Q: What surface of the target does the binder cover?

A: Mainly a helical stretch toward the C-terminus of an Rpn family recombination-promoting nuclease/putative transposase from the Bacillus cereus group. It runs from glutamates, past small alanines, to a hydrophobic patch. All structures and binding effects here are computed, and none has been tested experimentally.

Q: The target sequence is: WEDILARWLLLFPAYEDEKLTTILEGIAMEKDPVLKKAIEDWERLSSDKDFLRLYEAREKAIKDRISEIETAEEKAAEKAAKEASIATKIEMIHNLIKVGVPIEKIAEATELSVEEVNEILKNKE

The starting design, a 63-residue minibinder, is: SKEEKKMLLKLILRMRFQGNKEFLKMSNKAAEEGDAEKAFEIVKEFSEFDKKFKEKYKEVKNQ

Predicted structure:
């Protein structure tokens, strides 16, 4: 498990210094099937001269719509990530209780106050 | 760097979700084995992981 943590810590600096944009674009296209489908349909349709004129006339409206969808997705993903991290910490606190770790040590490891740990333990998952 | 910002934010969140799963698996295993020392160390490592990714998310979002 130390190897897993070391890989996570090393990944961030390397990503910032290397071809991060290229890797992220690949992940986004793989993880967003609506975007992938739209790109494929565009290639097929772009050979149609009349379609190109119509597409150019509406390009701004399409870009604005995509931006609105992406903003809503970012907010939902951020909220979900915060909730998942809290739930994970709660599960780990219960695991520490199961193996007999004192409350003071639990607070130290989770960087919470003893009062905060006790509040979490009142709420059964 | 606007498109780079959006992609980096998505990557950070994906890594948080995956890290949560891996740390919880390790914590559950340590608890099943009754290994209090390992369980304690896993939670300490998770706390650092969570803090680093949360702060990185804020940093990128505010650029």
């Amino acid at each position: 498990w130390e190897d897993i943590l070391a890989r996570w810590l090393l990944l961030f600096p390397a990503y910032e210094d290397e071809k991060l944009t290229t890797i992220l674009e690949g992940i986004a296209m793989e993880k967003d099937p609506v975007l992938k489908k739209a790109i494929e349909d565009w290639e097929r349709l772009s050979s149609d001269k009349d379609f190109l004129r119509l597409y150019e006339a509406r390009e701004k409206a399409i870009k604005d719509r995509i931006s609105e969808i992406e903003t809503a997705e970012e907010k939902a993903a951020e909220k979900a990530a915060k909730e998942a991290s809290i739930a994970t910490k709660i599960e780990m606190i219960h695991n520490l209780i199961k193996v007999g770790v004192p409350i003071e040590k639990i607070a130290e490891a989770t960087e919470l106050s003893v009062e905060e740990v006790n509040e979490i333990l009142k709420n059964k998952e | 760097s606007k498109e780079e910002k959006k992609m980096l934010l998505k990557l950070i969140l994906r890594m948080r979700f995956q890290g949560n799963k891996e740390f919880l698996k390790m914590s559950n295993k340590a608890a099943e084995e009754g290994d209090a020392e390992k369980a304690f160390e896993i939670v300490k490592e998770f706390s650092e992981f969570d803090k680093k990714f949360k702060e990185k998310y804020k940093e990128v979002k505010n650029q």

How do they fit together?

A: The binder uses two helices. Its Leu13 and Phe17 cover the target's alanines, while its Phe23, Val43 and Phe46 gather around target Met92. Hydrogen bonds reach target Ser85 and Asn95, and binder lysines pair with glutamates at both ends.

Q: Does S47T leave the target bound more firmly than the starting design does?

A: Yes, more firmly, by prediction. Binder Ser47, in the second helix, hydrogen-bonds to the backbone of target Ala109. Threonine keeps that bond and also rests against target Thr110 and Glu111, so its extra methyl group probably fills a little spare room. S47T is carried forward in the running best.

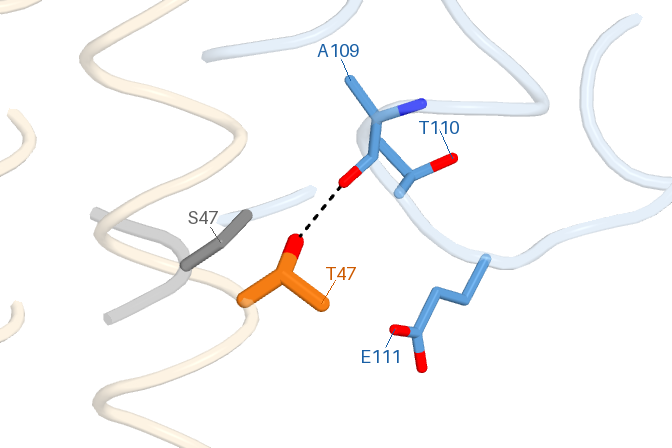
S47T beside target Ala109, Thr110 and Glu111, with the old side chain gray, the new one orange and target residues blue. Dashes in these pictures mark polar contacts in a single prediction; the discussion ignores those that don't recur across predictions.

Q: If the binder carried A31Q/K38F, would binding get stronger?

A: No, it is predicted to weaken. In the binder's first helix, Ala31 touches target Asn95, and glutamine extends to Lys98 and Val99 as well. Binder position 38 has no stable contact as either residue. The binder shifts, so wider contact need not mean a better fit, though neither mutation can be blamed alone. Both are dropped.

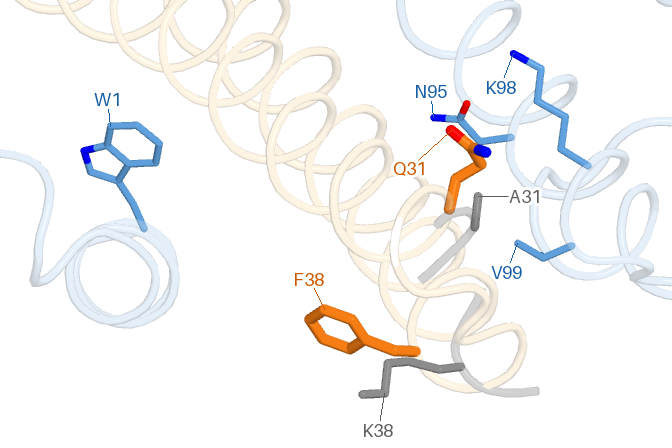
A31Q/K38F with target Trp1, Asn95, Lys98 and Val99.

Q: Suppose A39F is introduced. What happens to binding?

A: Predicted binding decreases sharply. Binder Ala39, in the second helix, only grazes target Leu96 and Val99. With phenylalanine there, the binder cannot be placed reliably, so its new contacts are unknown. A bulky, rigid ring may simply not fit this spot. Alanine stays.

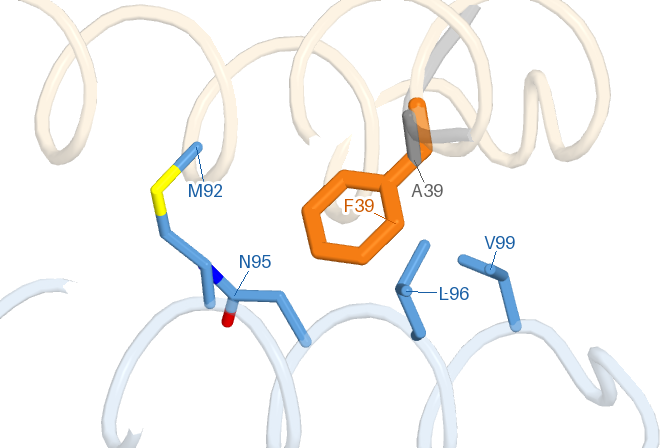
A39F, overlaid on the earlier design's pose, with target Met92, Asn95, Leu96 and Val99.

Q: Where does F49A belong: stronger binder, weaker binder or no change?

A: Weaker binder, in the models. In the running best, binder Phe49 lies against target Phe12, away from the main site. Alanine makes no lasting contact, and the lost aromatic packing plausibly explains the decline. The mutation is not kept.

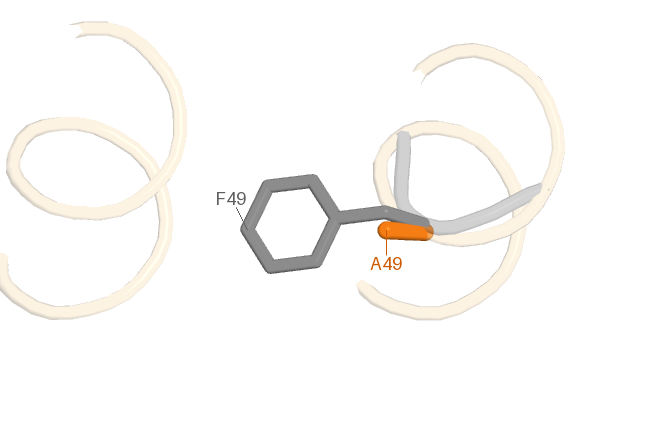
F49A, with the old binder overlaid on the new pose.

Q: Does the K2D/D50S candidate bind less or more avidly than the running best?

A: Less avidly, as computed. Binder position 2 stays clear of the target either way. Binder Asp50 hydrogen-bonds to target Ser85, and the shorter serine loses that bond. This may contribute, but the charge reversal at position 2 could matter too. Neither is retained.

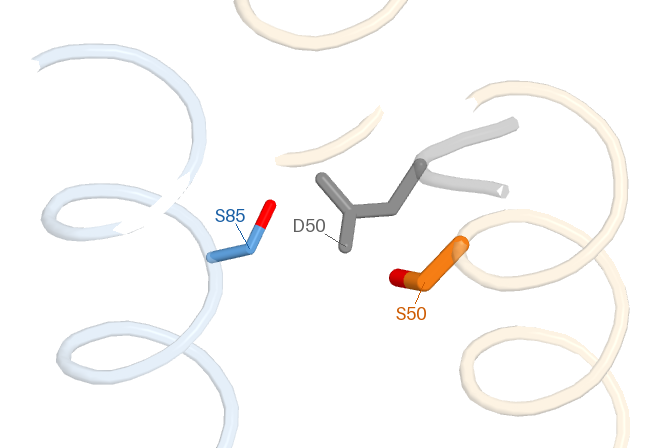
D50S with target Ser85.

Q: Is the target held more firmly with F46Y?

A: No, about as firmly, by prediction. Binder Phe46, in the second helix, nestles against target Thr88, Lys89 and Met92. Tyrosine gains a hydrogen bond to the backbone of target Ser85 but gives up Lys89. The gain and loss may cancel, and the running best is unchanged.

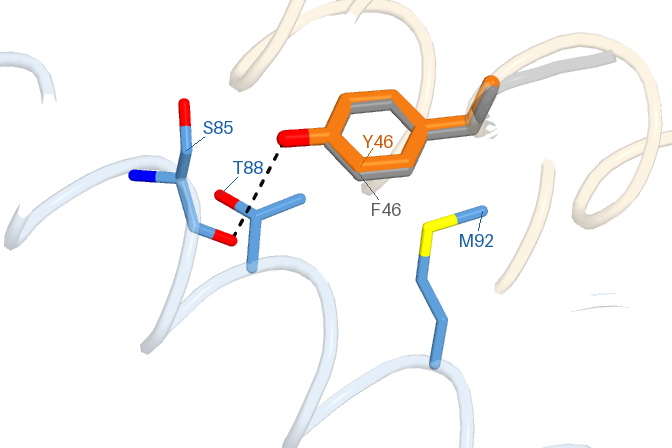
F46Y with target Ser85, Thr88 and Met92, the old binder overlaid on the new pose.

Q: Would M15P/I42L strengthen binding?

A: No, it is expected to weaken. Binder position 15 has no persistent target contact before or after, and position 42 just brushes target Met92 with either side chain. Elsewhere, binder Phe23 loses target Trp8. Proline lacks the backbone hydrogen a helix needs and may distort the first helix, although its effect is not isolated. The pair is discarded.

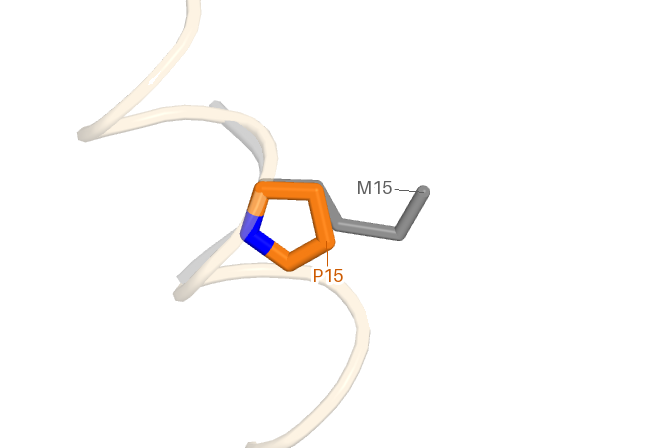
M15P, with the old binder overlaid on the new pose.

Q: What happens to binding with L11Y/F23Y?

A: Modelled binding decreases. Both sit in the binder's first helix. Leu11 lightly touches target Leu20, which tyrosine no longer does. Binder Phe23 meets target Trp8 and Met92, whereas Tyr23 keeps only Met92, and the binder moves. A hydroxyl may be unwelcome in those hydrophobic surroundings, but either mutation could be responsible. Neither goes forward.

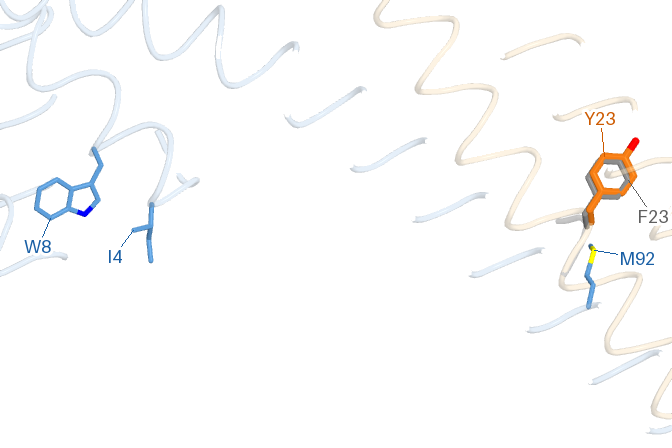
F23Y with target Ile4, Trp8 and Met92.

Q: How would you sort F40L/F46W: stronger, weaker or no change?

A: Stronger, according to the predictions. At binder position 40, phenylalanine lies on target Lys105 and Ala109, while leucine meets Leu96. At position 46, tryptophan keeps the contacts with target Thr88, Lys89 and Met92 and adds Ser85. The broader ring and the leucine pairing may both improve the fit, so the credit belongs to the pair. Both join S47T in the running best.

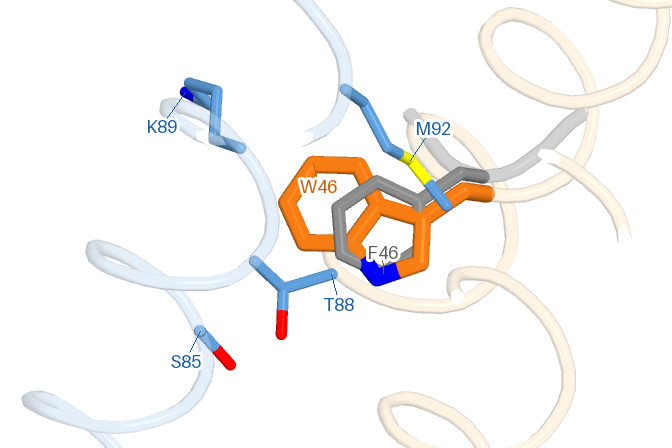
F46W with target Ser85, Thr88, Lys89 and Met92.

Q: Does the Y57K candidate bind less or more avidly?

A: Less avidly, in the predictions. Binder Tyr57, late in the second helix, leans on target Glu78, and lysine finds no steady partner despite its complementary charge. The binder repositions, its Phe23 and Phe49 losing target Trp8 and its Thr47 losing target Thr110. The ring seems to help seat this end, and it stays.

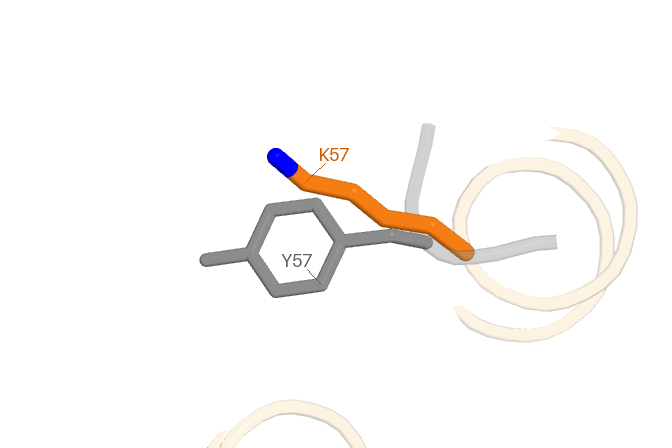
Y57K, with the old binder overlaid on the new pose.

Q: Does K6R give a firmer hold than the running best has?

A: No, the predicted hold is about as firm. Binder Lys6, early in the first helix, forms a salt bridge with target Glu70. Arginine preserves it and adds packing there, but the binder shifts, with its Leu13 leaving target Glu78 and its Phe23 leaving target Trp8. The trade appears even, and lysine remains.

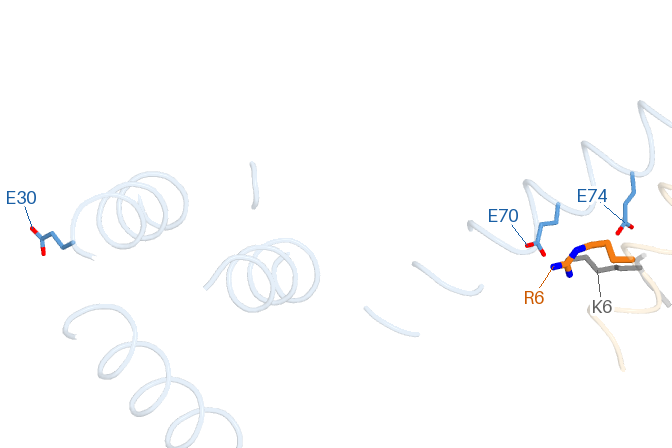
K6R with target Glu30, Glu70 and Glu74.

Q: If the binder carried R14L/D35W, would it bind more strongly?

A: No, computed binding stays about the same. Binder Arg14 rests on target Ile23, while leucine only skims target Leu20. In the binder's loop, position 35 hardly reaches target Val99 as either aspartate or tryptophan. The added hydrophobic surface probably remains largely unburied. Neither is adopted.

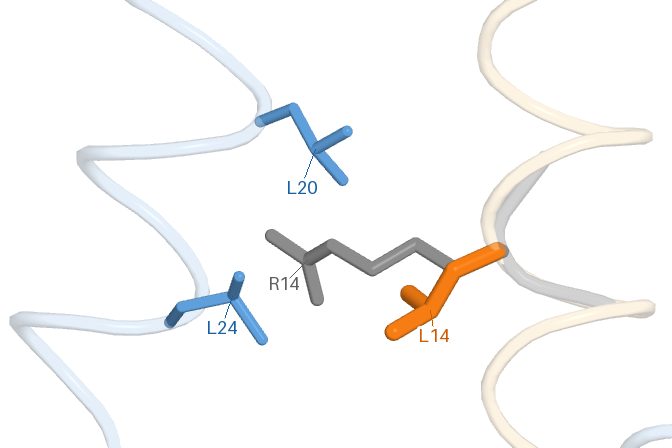
R14L with target Leu20 and Leu24, the old binder overlaid on the new pose.

Q: What does introducing E3Q do to binding?

A: Predicted binding stays put. Binder position 3, near the start of the first helix, has no regular target partner as glutamate or glutamine. The binder's placement changes, but this charge seems to matter little. The running best stands.

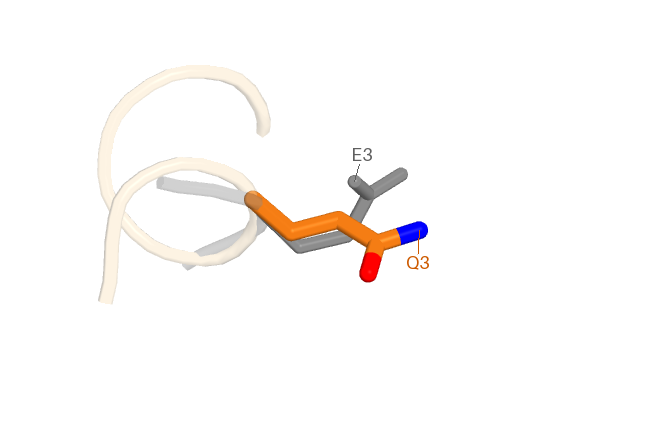
E3Q, with the old binder overlaid on the new pose.

Q: Is K6V a stronger binder, a weaker binder or no change?

A: No appreciable change is predicted. Binder Lys6 gives up its salt bridge to target Glu70, and valine settles against target Glu74 as the binder moves. Exposed salt bridges often contribute little because water competes for the charges, which would also fit the arginine result. K6V is left out.

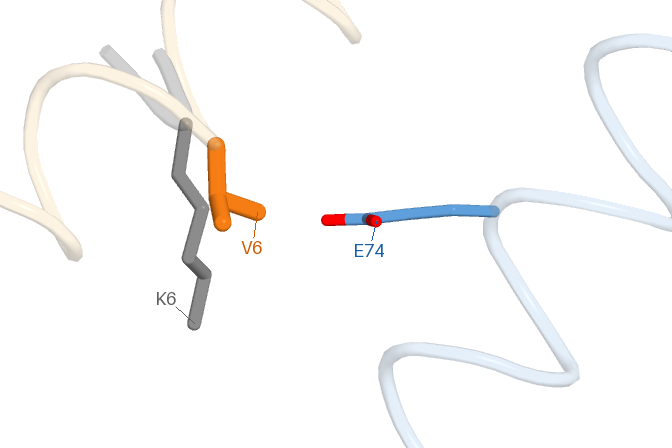
K6V with target Glu74, the old binder overlaid on the new pose.

Q: Is the target bound less or more avidly with L11E?

A: More avidly, as modelled. In the running best, binder Leu11 sits against target Leu20 and Ile23, whereas glutamate has no consistent contact. The binder shifts, and its Leu13, Phe23 and Thr47 lose target Glu78, Trp8 and Thr110, respectively. These contacts do not explain the gain. L11E is carried forward with S47T/F40L/F46W.

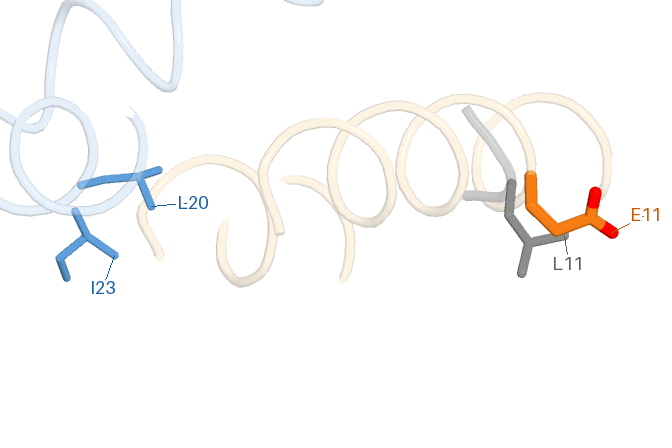
L11E with target Leu20 and Ile23.

Q: Does L24M leave the target more firmly bound?

A: No, about as firmly, in the models. Binder Leu24, in the first helix, contacts target Glu91, and the flexible methionine reaches Met92 too. The two similarly sized hydrophobic side chains apparently serve equally well, so leucine stays.

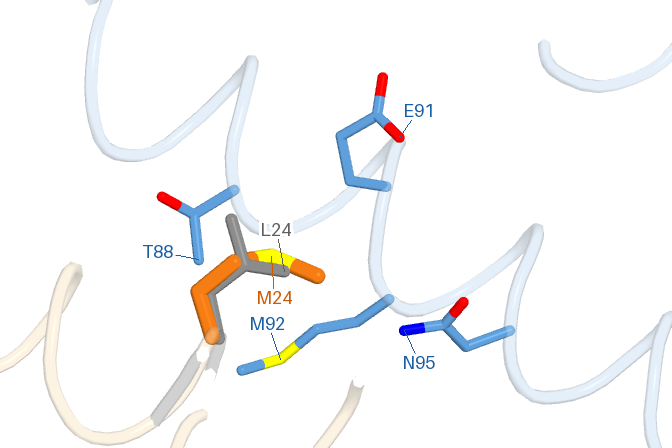
L24M with target Thr88, Glu91, Met92 and Asn95.

Q: Would binding get stronger with K6R/I12M?

A: No, it is expected to stay about the same. Arginine keeps the salt bridge to target Glu70, and binder position 12 remains disengaged. Binder Leu13 regains target Glu78, binder Tyr57 hydrogen-bonds to that glutamate, and binder Asn20 presses against target Ser85, but binder Asp50 loses its bond to that serine. These changes may offset one another, and the pair is not kept.

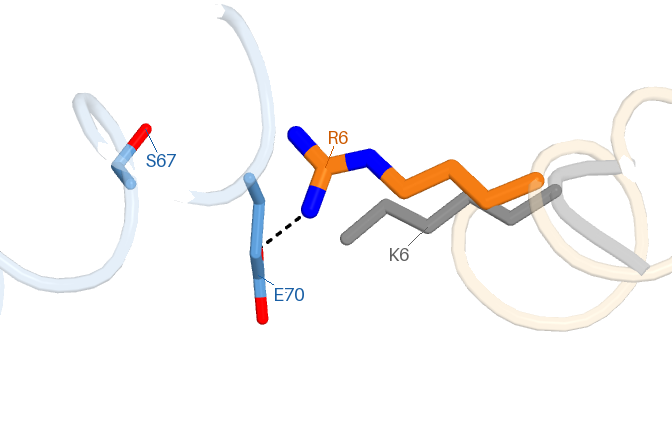
K6R with target Ser67 and Glu70.

Q: Suppose A39L goes in. What happens to binding?

A: Computed binding holds roughly steady. Where binder Ala39 scarcely meets target Leu96 and Val99, leucine lies against both and against Asn95. Binder Leu24 also gains target Thr88, and binder Leu40 gains target Val101. Leucine may adapt where phenylalanine's ring cannot, but the extra contact brings no evident benefit. Alanine is retained.

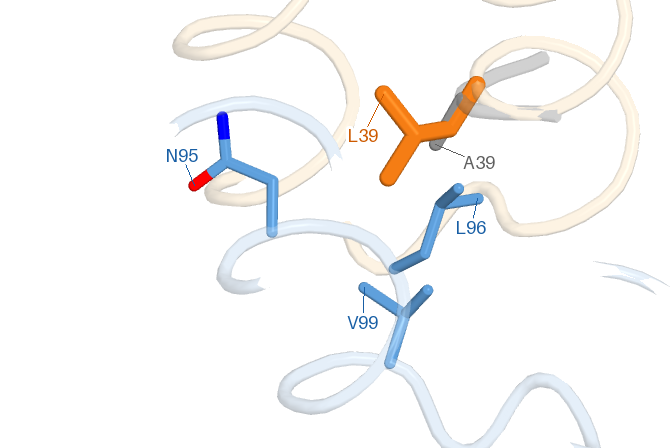
A39L with target Asn95, Leu96 and Val99.

Q: Which design is best overall?

A: The one carrying L11E/F40L/F46W/S47T. It is predicted to bind far better than the start, and its interface is modelled with confidence.

Its sequence is: SKEEKKMLLKEILRMRFQGNKEFLKMSNKAAEEGDAEKALEIVKEWTEFDKKFKEKYKEVKNQ

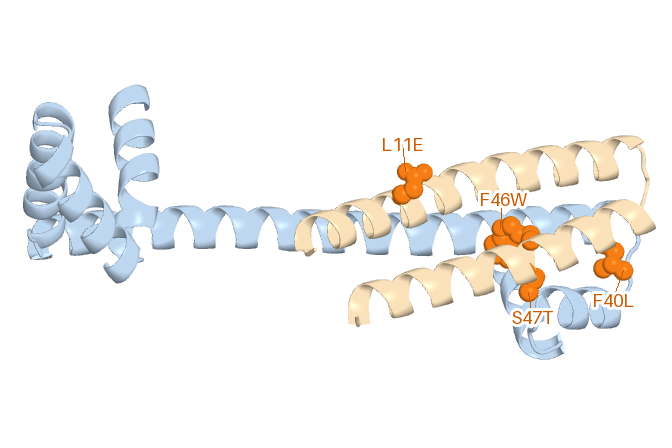
The whole final complex, with the target pale blue, the binder pale orange and side chains that differ from the start as orange spheres.

Q: What does this target want from a binder?

A: The predictions favor hydrophobic cover around target Met92 and Leu96, supplied by binder Phe23 and Val43 and by Leu40 and Trp46 as a pair. Binder Leu13 and Phe17 cover the alanine stretch, though their importance is untested. Threonine is preferred at binder position 47, where it combines a backbone hydrogen bond with packing. The aromatics at 49 and 57 are worth keeping, although Phe49 has no steady contact in the final model, and glutamate is favored at 11 for unclear reasons.

Polar contacts surround that core. Binder Arg16, Asn20 and Asp50 bond to target Ser85, and binder Ser27 and Asn28 to target Asn95. Binder Lys51 and Lys61 pair with target Glu111 and Glu78, while the salt bridge from binder position 6 appears dispensable.

The predictions argue most strongly against phenylalanine at binder position 39. Proline within the first helix, tyrosine at 23 and serine at 50 are also suspect, though each is seen only alongside another mutation. Extra contact alone is a poor guide: the models favor side chains that fit the available space while preserving the central packing.